Client: The target is the pentacotripeptide-repeat region of a PRORP domain-containing protein from fabids.

Target sequence: MKVDGPEPDIFTYNIMILSFGRAGKVHEAVTIFEHLENSDCKPDIISYNSVINCLGKNGDVDEAHMRFKEMQEKGFSPDVVTYSTLIECFGKTDRVEMACRLFDNMLSQGCYPNIVTYNILLDCLERCGRMRNLSSKVDTGLDYIRSA

Starting minibinder: SKVIEKSEERLRIYLNNGGDPKALEGVEVDGEVPTDDDIQEIIDFLASLKKQTKDMIKKMFPDMSKDDLEEVFSEVRKLLDNGPELDIEISKRN

Predicted starting complex, target first:
Amino acid sequence: MKVDGPEPDIFTYNIMILSFGRAGKVHEAVTIFEHLENSDCKPDIISYNSVINCLGKNGDVDEAHMRFKEMQEKGFSPDVVTYSTLIECFGKTDRVEMACRLFDNMLSQGCYPNIVTYNILLDCLERCGRMRNLSSKVDTGLDYIRSA
Amino acid sequence: SKVIEKSEERLRIYLNNGGDPKALEGVEVDGEVPTDDDIQEIIDFLASLKKQTKDMIKKMFPDMSKDDLEEVFSEVRKLLDNGPELDIEISKRN
Repeated sequence: MKVDGPEPDIFTYNIMILSFGRAGKVHEAVTIFEHLENSDCKPDIISYNSVINCLGKNGDVDEAHMRFKEMQEKGFSPDVVTYSTLIECFGKTDRVEMACRLFDNMLSQGCYPNIVTYNILLDCLERCGRMRNLSSKVDTGLDYIRSA
Repeated sequence: SKVIEKSEERLRIYLNNGGDPKALEGVEVDGEVPTDDDIQEIIDFLASLKKQTKDMIKKMFPDMSKDDLEEVFSEVRKLLDNGPELDIEISKRN
């Protein structure tokens, strides 16, 4: 059994991030992630997915996107859950063009959408249609869904 | 040990999917049947991880209210009880 050392292991950090996120304590989850960034462990793919999902569900869209770009720069591949969370987050904050670009990026990276992803994108495009003054870029997203 | 390495691999899959037990459905269990000692080692590993996590939370957030702390502790228990411990029960049955 591992006794309490000066630094926790990666499992401890990731469980903490997930647990605080599930409890709705986003600020604390980010604090834990930052502590991990400054530790010997360093974040892994689980760390990034956990903090991005936490931020996205809390509506902290710009920070979630920043962490998404950061994870890619460090060579980690976002998974279907990460993309779907961000697509939903951008869609709910009227950033539909960005949601569509994330969907396109998801496909180009070989990360295949599941039915949850498609439902999220369809809900996003439906909201845009209800607003009526939407750009031609929204129409591109609709064409992609229809052709799939 | 090899038993703990396998448990860590399954835990990584589980955690990477936000603590969704469905992420472990269809993931093949390696062919070795765990012994009673193997199972106890997994139980001790998960219990130690729970304790280390709770201790670190108290250390990082010493001013957190008792209600908030218990809310987070409940989520820690849910994460480690709902996925990894269920896998131990399935392994025992097989």

Consultant: All structures and binding effects here are computed, not measured.

Client: Is Gln52Arg likely to gain or lose affinity?

Consultant: Likely neither. In binder helix 2, glutamine only grazes target Asp9 and Thr12. Arginine forms a salt bridge with Asp9, but binder Asn16 loses its hydrogen bond to target Asp79. The starting design remains the parent sequence.

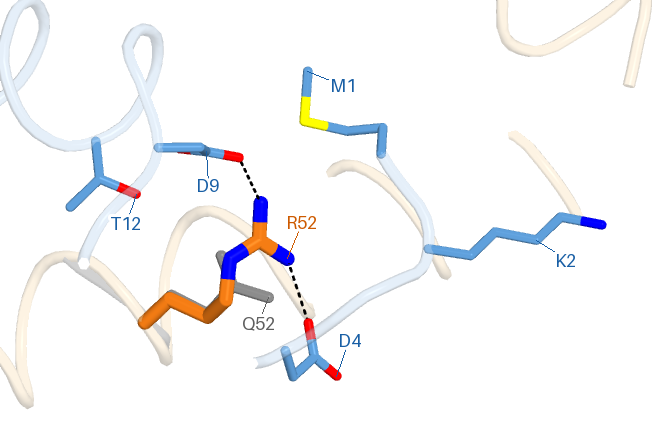
Gln52Arg near target Asp9 and Thr12, with the old side chain gray, the new one orange and target residues blue. Throughout, dashed lines are the polar contacts of just the one model drawn; the text goes by what most predictions agree on, which may be fewer bonds.

Client: Is Met64Phe+Glu71Val+Val76Glu a gain-of-affinity variant?

Consultant: No, predicted affinity falls sharply. Loop residue 64 extends its reach from target Phe20 to Lys25 and Glu28. In helix 3, Val71 gives up the salt bridge to target Lys25, and Glu76 pairs with target Arg22 while binder Glu75 loses that pairing. Disturbed charge pairing may contribute, but no swap is isolated.

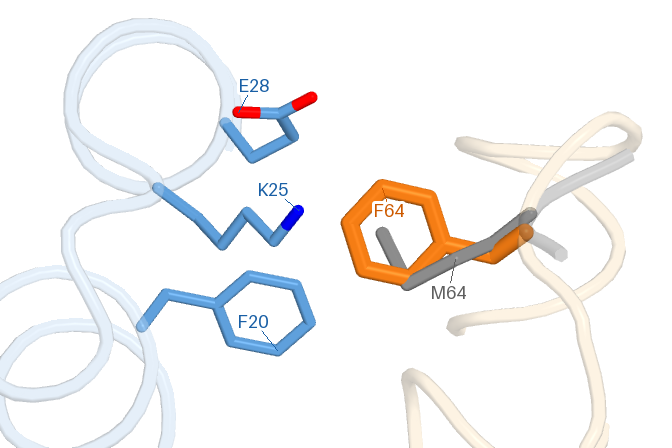
Met64Phe beside target Phe20, Lys25 and Glu28.

Client: In what direction, if any, would Thr53Ile+Phe61Ile+Met64Gly move binding?

Consultant: Steeply downward in the prediction, with no reliable bound arrangement. In the parent sequence, Thr53 touches target Ile15, Met64 touches Phe20, and Phe61 lies against Phe20, Glu28, Thr31 and Ile32. Shrinking both loop residues plausibly strips cover from this largely hydrophobic patch.

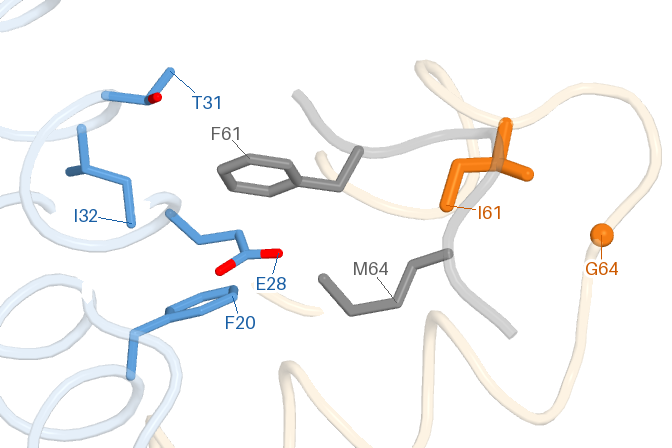
Phe61Ile and Met64Gly laid onto the parent sequence's pose, near target Phe20, Glu28, Thr31 and Ile32.

Client: Would Asp55Arg gain or lose affinity?

Consultant: Predicted affinity holds. This helix 2 aspartate has no lasting target contact, and arginine merely brushes target Pro6, so the charge reversal seems to matter little.

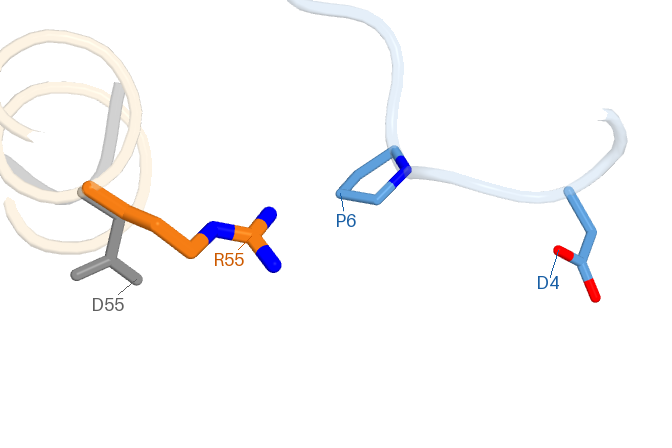
Asp55Arg near target Asp4 and Pro6.

Client: Does Leu49Phe improve affinity?

Consultant: No, it reduces predicted affinity. Both side chains reach from helix 2 to target Phe11 and Ile15, so the contacts don't explain the drop. The rigid ring may fit less well than leucine.

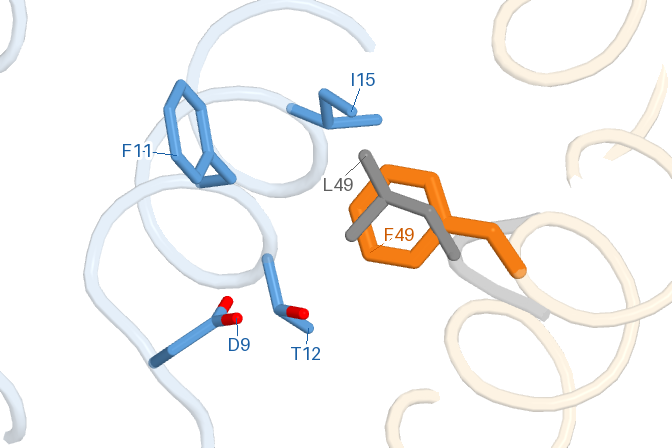
Leu49Phe beside target Phe11 and Ile15.

Client: Which way would Glu75Asn move binding?

Consultant: Predicted binding stays put. This helix 3 glutamate touches target Ser19 and Ala23 and forms a salt bridge with Arg22. Asparagine trades that bridge for a hydrogen bond to Ser19's backbone. The backbone of binder Val76 also bonds to Ser19, while binder Glu71 loses its bridge to target Lys25. The new bonds may offset the lost ones.

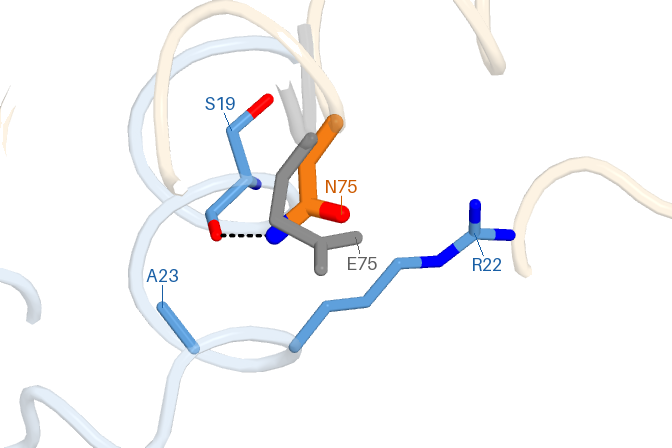
Glu75Asn beside target Ser19, Arg22 and Ala23.

Client: Is Asp55Glu likely to gain or lose affinity?

Consultant: Likely neither. The longer acid still finds no stable partner on the target.

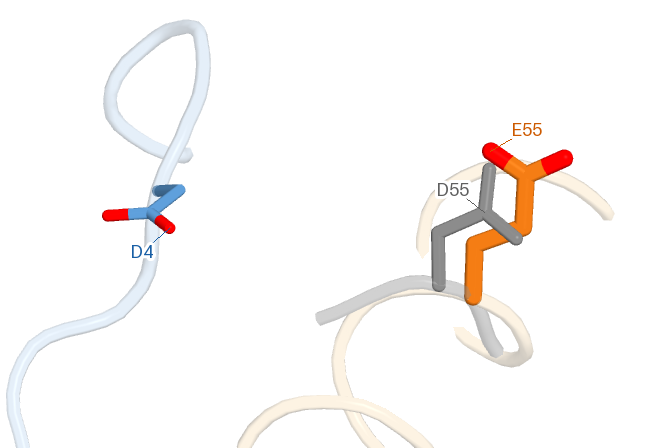
Asp55Glu near target Asp4.

Client: Is Met64Val+Asp68Tyr+Glu75Asp a gain-of-affinity variant?

Consultant: No, predicted affinity drops greatly, and no convincing complex emerges. The swaps shorten the residue touching target Phe20, remove the helix 3 charge paired with target Lys25, and shorten the acid paired with target Arg22. Any of these could contribute.

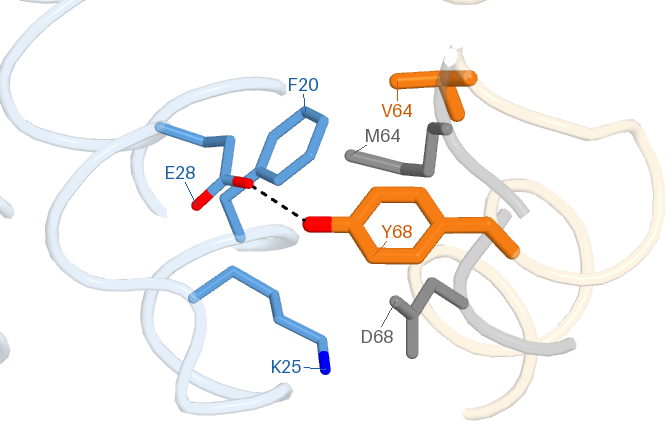
Asp68Tyr and Met64Val with target Phe20, Lys25 and Glu28.

Client: In what direction would Leu79Trp move binding?

Consultant: Downward, as modelled. From helix 3, leucine meets target Leu18, Ser19 and Arg22, whereas tryptophan meets Ile15 and Leu18. Binder Arg12, Leu15 and Asn16 each lose a contact, suggesting that the bulky ring disturbs helix 1.

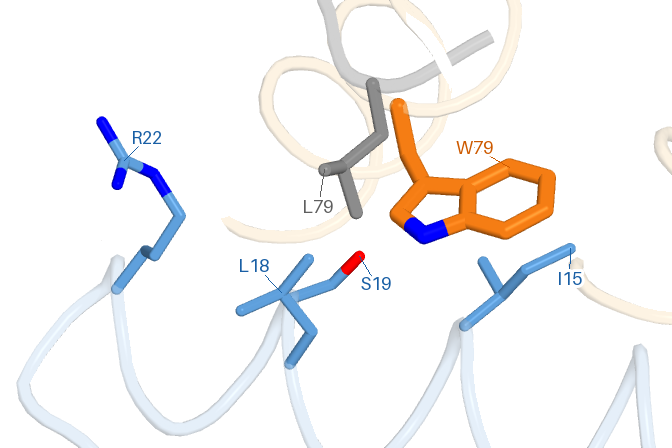
Leu79Trp among target Ile15, Leu18, Ser19 and Arg22.

Client: Would Leu11Phe+Asn16Tyr+Leu49Asp gain or lose affinity?

Consultant: It is predicted to lose a great deal. In helix 1, residue 11 still touches target Phe11, while Tyr16 replaces hydrogen bonds to target Asn49 and Asp79 with packing. Binder Asp49 hydrogen-bonds to target Thr12, but leaves Ile15 and sits near the like-charged Asp9. Lost bonds and repulsion are both plausible causes.

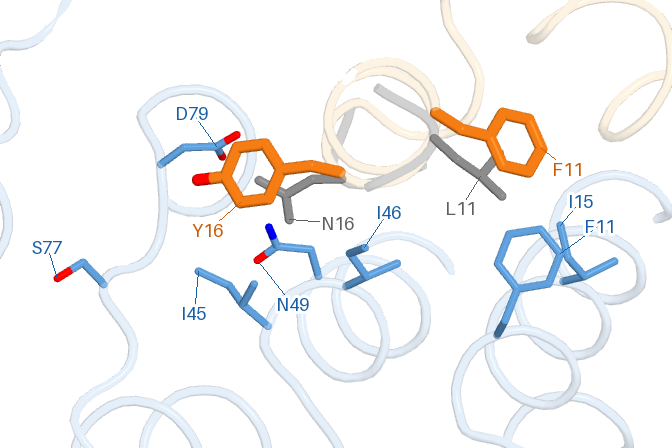
Asn16Tyr and Leu11Phe near target Phe11, Ile46, Asn49 and Asp79.

Client: Does Asn16Gln improve affinity?

Consultant: No, predicted affinity is about unchanged. The longer amide keeps the contact with target Ile46 and the hydrogen bond to Asp79, so the lost bond to Asn49 appears dispensable.

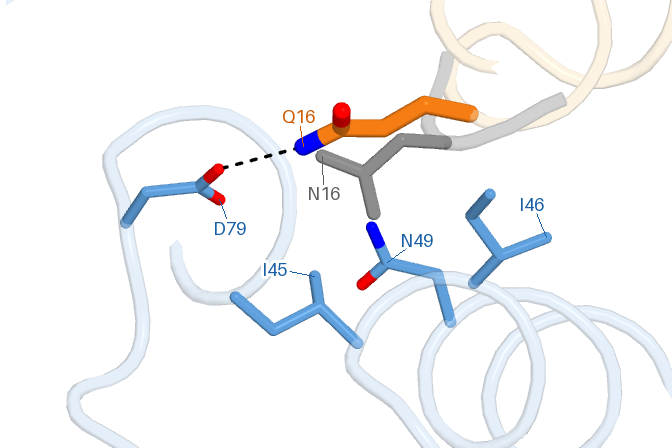
Asn16Gln beside target Ile46, Asn49 and Asp79.

Client: Which way would Glu8Lys move binding?

Consultant: Upward in the prediction, and this variant becomes the parent sequence. Both residues rest against target Phe11 from helix 1, so the contacts leave the gain unexplained. A positive charge may better suit the aromatic ring or the target's acidic residues.

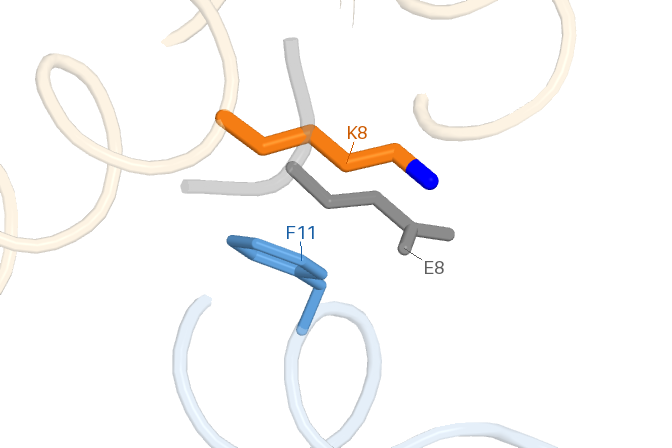
Glu8Lys beside target Phe11.

Client: Is Arg12Phe+Met60Leu+Leu79Ala likely to gain or lose affinity?

Consultant: Likely to lose it. Binder residue 12 keeps target Ile46 but leaves Phe11. In helix 2, Leu60 keeps target Met16 and His35 but leaves Ile32, and binder Ala79 scarcely reaches target Leu18. Thinner packing at all three sites may be responsible.

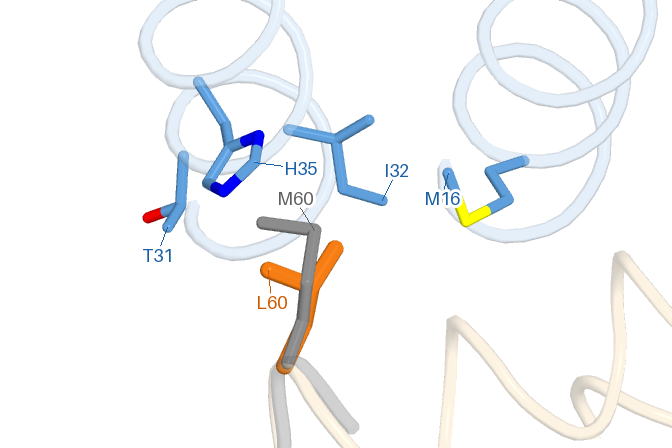
Met60Leu near target Met16, Ile32 and His35.

Client: Is Gln52Arg a gain-of-affinity swap now that the binder carries Lys8?

Consultant: No, predicted affinity is much the same. Arginine again replaces glancing contacts with a salt bridge to target Asp9. Exposed charge pairs often repay little more than the cost of shedding water, which may apply here.

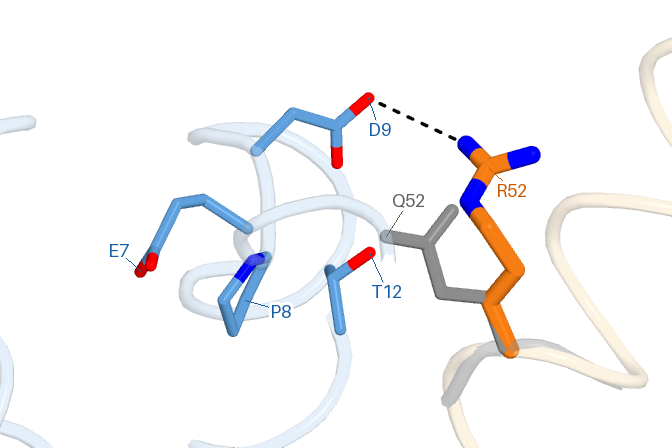
Gln52Arg near target Glu7, Pro8, Asp9 and Thr12.

Client: In what direction would Gly18Phe+Val33Lys+Pro84Leu move binding?

Consultant: Upward, as computed, and all three swaps join Lys8 in the parent sequence. Loop residue 18 keeps its backbone hydrogen bond to target Arg22, and its new ring lies against target Leu18, Asn49, Asn53 and Val81. Binder positions 33, in a loop, and 84, in helix 3, have no persistent target contact before or after. The added packing is an appealing explanation, but the other swaps could act through the binder's fold.

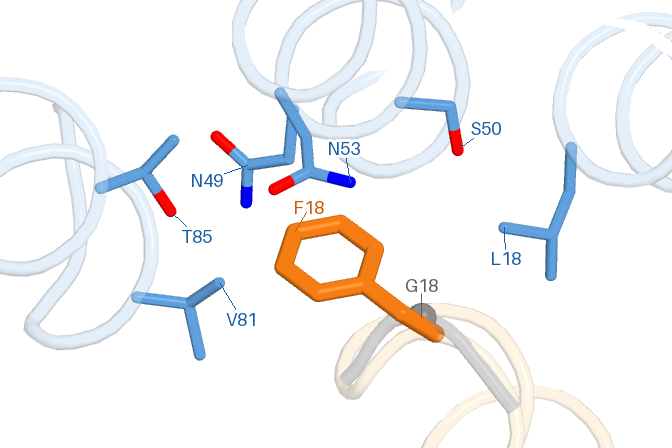
Gly18Phe among target Leu18, Asn49, Asn53 and Val81.

Client: Would Gln52Asn+Thr53Lys+Glu71Asp gain or lose affinity?

Consultant: It is expected to lose affinity. Binder Asn52 drops a faint contact with target Thr12. Binder Lys53 spreads from target Ile15 to Thr12 and Met16, bringing charge to a mostly nonpolar surface, and the shorter Asp71 loses the salt bridge to target Lys25. Either of those last two changes could be costly.

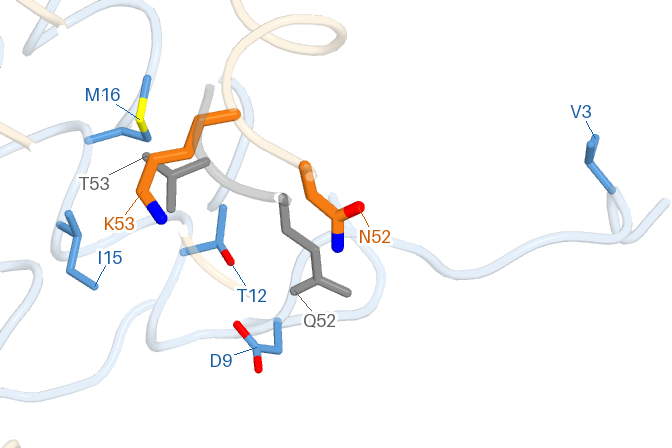
Thr53Lys and Gln52Asn near target Thr12, Ile15 and Met16.

Client: Does Asp36Glu improve affinity?

Consultant: No, predicted affinity holds. Neither acid engages the target from this part of helix 2.

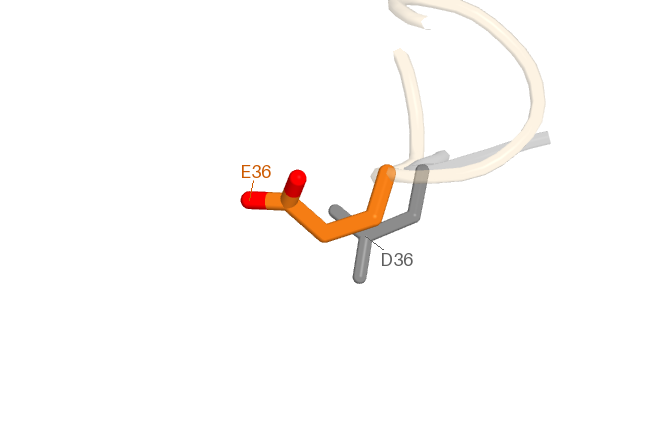
Asp36Glu, with no target residue close enough to draw.

Client: Which way would Leu15Ala+Gln52Glu+Ile57Val move binding?

Consultant: Downward in the prediction. In helix 1, Ala15 loses leucine's contact with target Ile15 and only skims Leu18, Ile46 and Ser50. Binder Glu52 approaches the like-charged target Asp9, while Val57 still touches target Met16 and Phe20. Reduced packing and repulsion may both contribute.

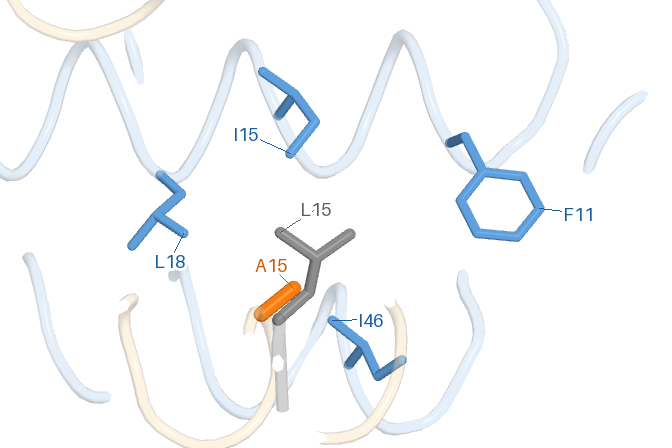
Leu15Ala near target Phe11, Ile15, Leu18 and Ile46.

Client: Which design is best overall?

Consultant: The one carrying Glu8Lys+Gly18Phe+Val33Lys+Pro84Leu, which has a confidently modelled interface and is predicted to bind better than the start.

Final sequence: SKVIEKSKERLRIYLNNFGDPKALEGVEVDGEKPTDDDIQEIIDFLASLKKQTKDMIKKMFPDMSKDDLEEVFSEVRKLLDNGLELDIEISKRN

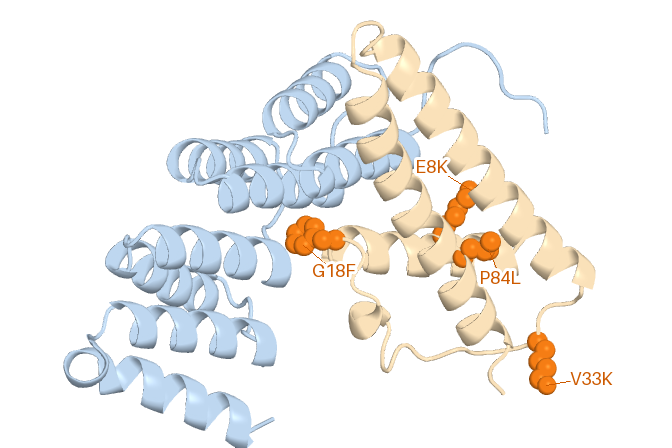
The final complex, with the target pale blue, the binder pale orange and the changed side chains as orange spheres.

Client: What does this target want from a binder?

Consultant: The predictions favor broad hydrophobic cover. Binder Leu11, Leu15, Leu49, Leu79 and Leu80 cover target Phe11, Ile15 and Leu18, while binder Met56, Ile57, Met60, Phe61 and Met64 cover target Met16, Phe20 and Ile32. Near target Phe11, lysine is preferred to glutamate at binder position 8, alongside Arg12. Phenylalanine at 18 adds packing, though its benefit appears only with Lys33 and Leu84.

Around that core, the favored design has an amide at 16 for target Asp79, and acids at 68 and 71 for target Lys25. Position 75 accepts glutamate or asparagine near target Arg22, and the single swaps at 36, 52 and 55 make little predicted difference.

The predictions argue against aromatic replacements at 49 and 79. With less certainty, since the evidence comes from combined swaps, they also disfavor shrinking the hydrophobic contacts, placing acids near target Asp9, putting lysine at 53 and breaking the salt bridges to target Lys25.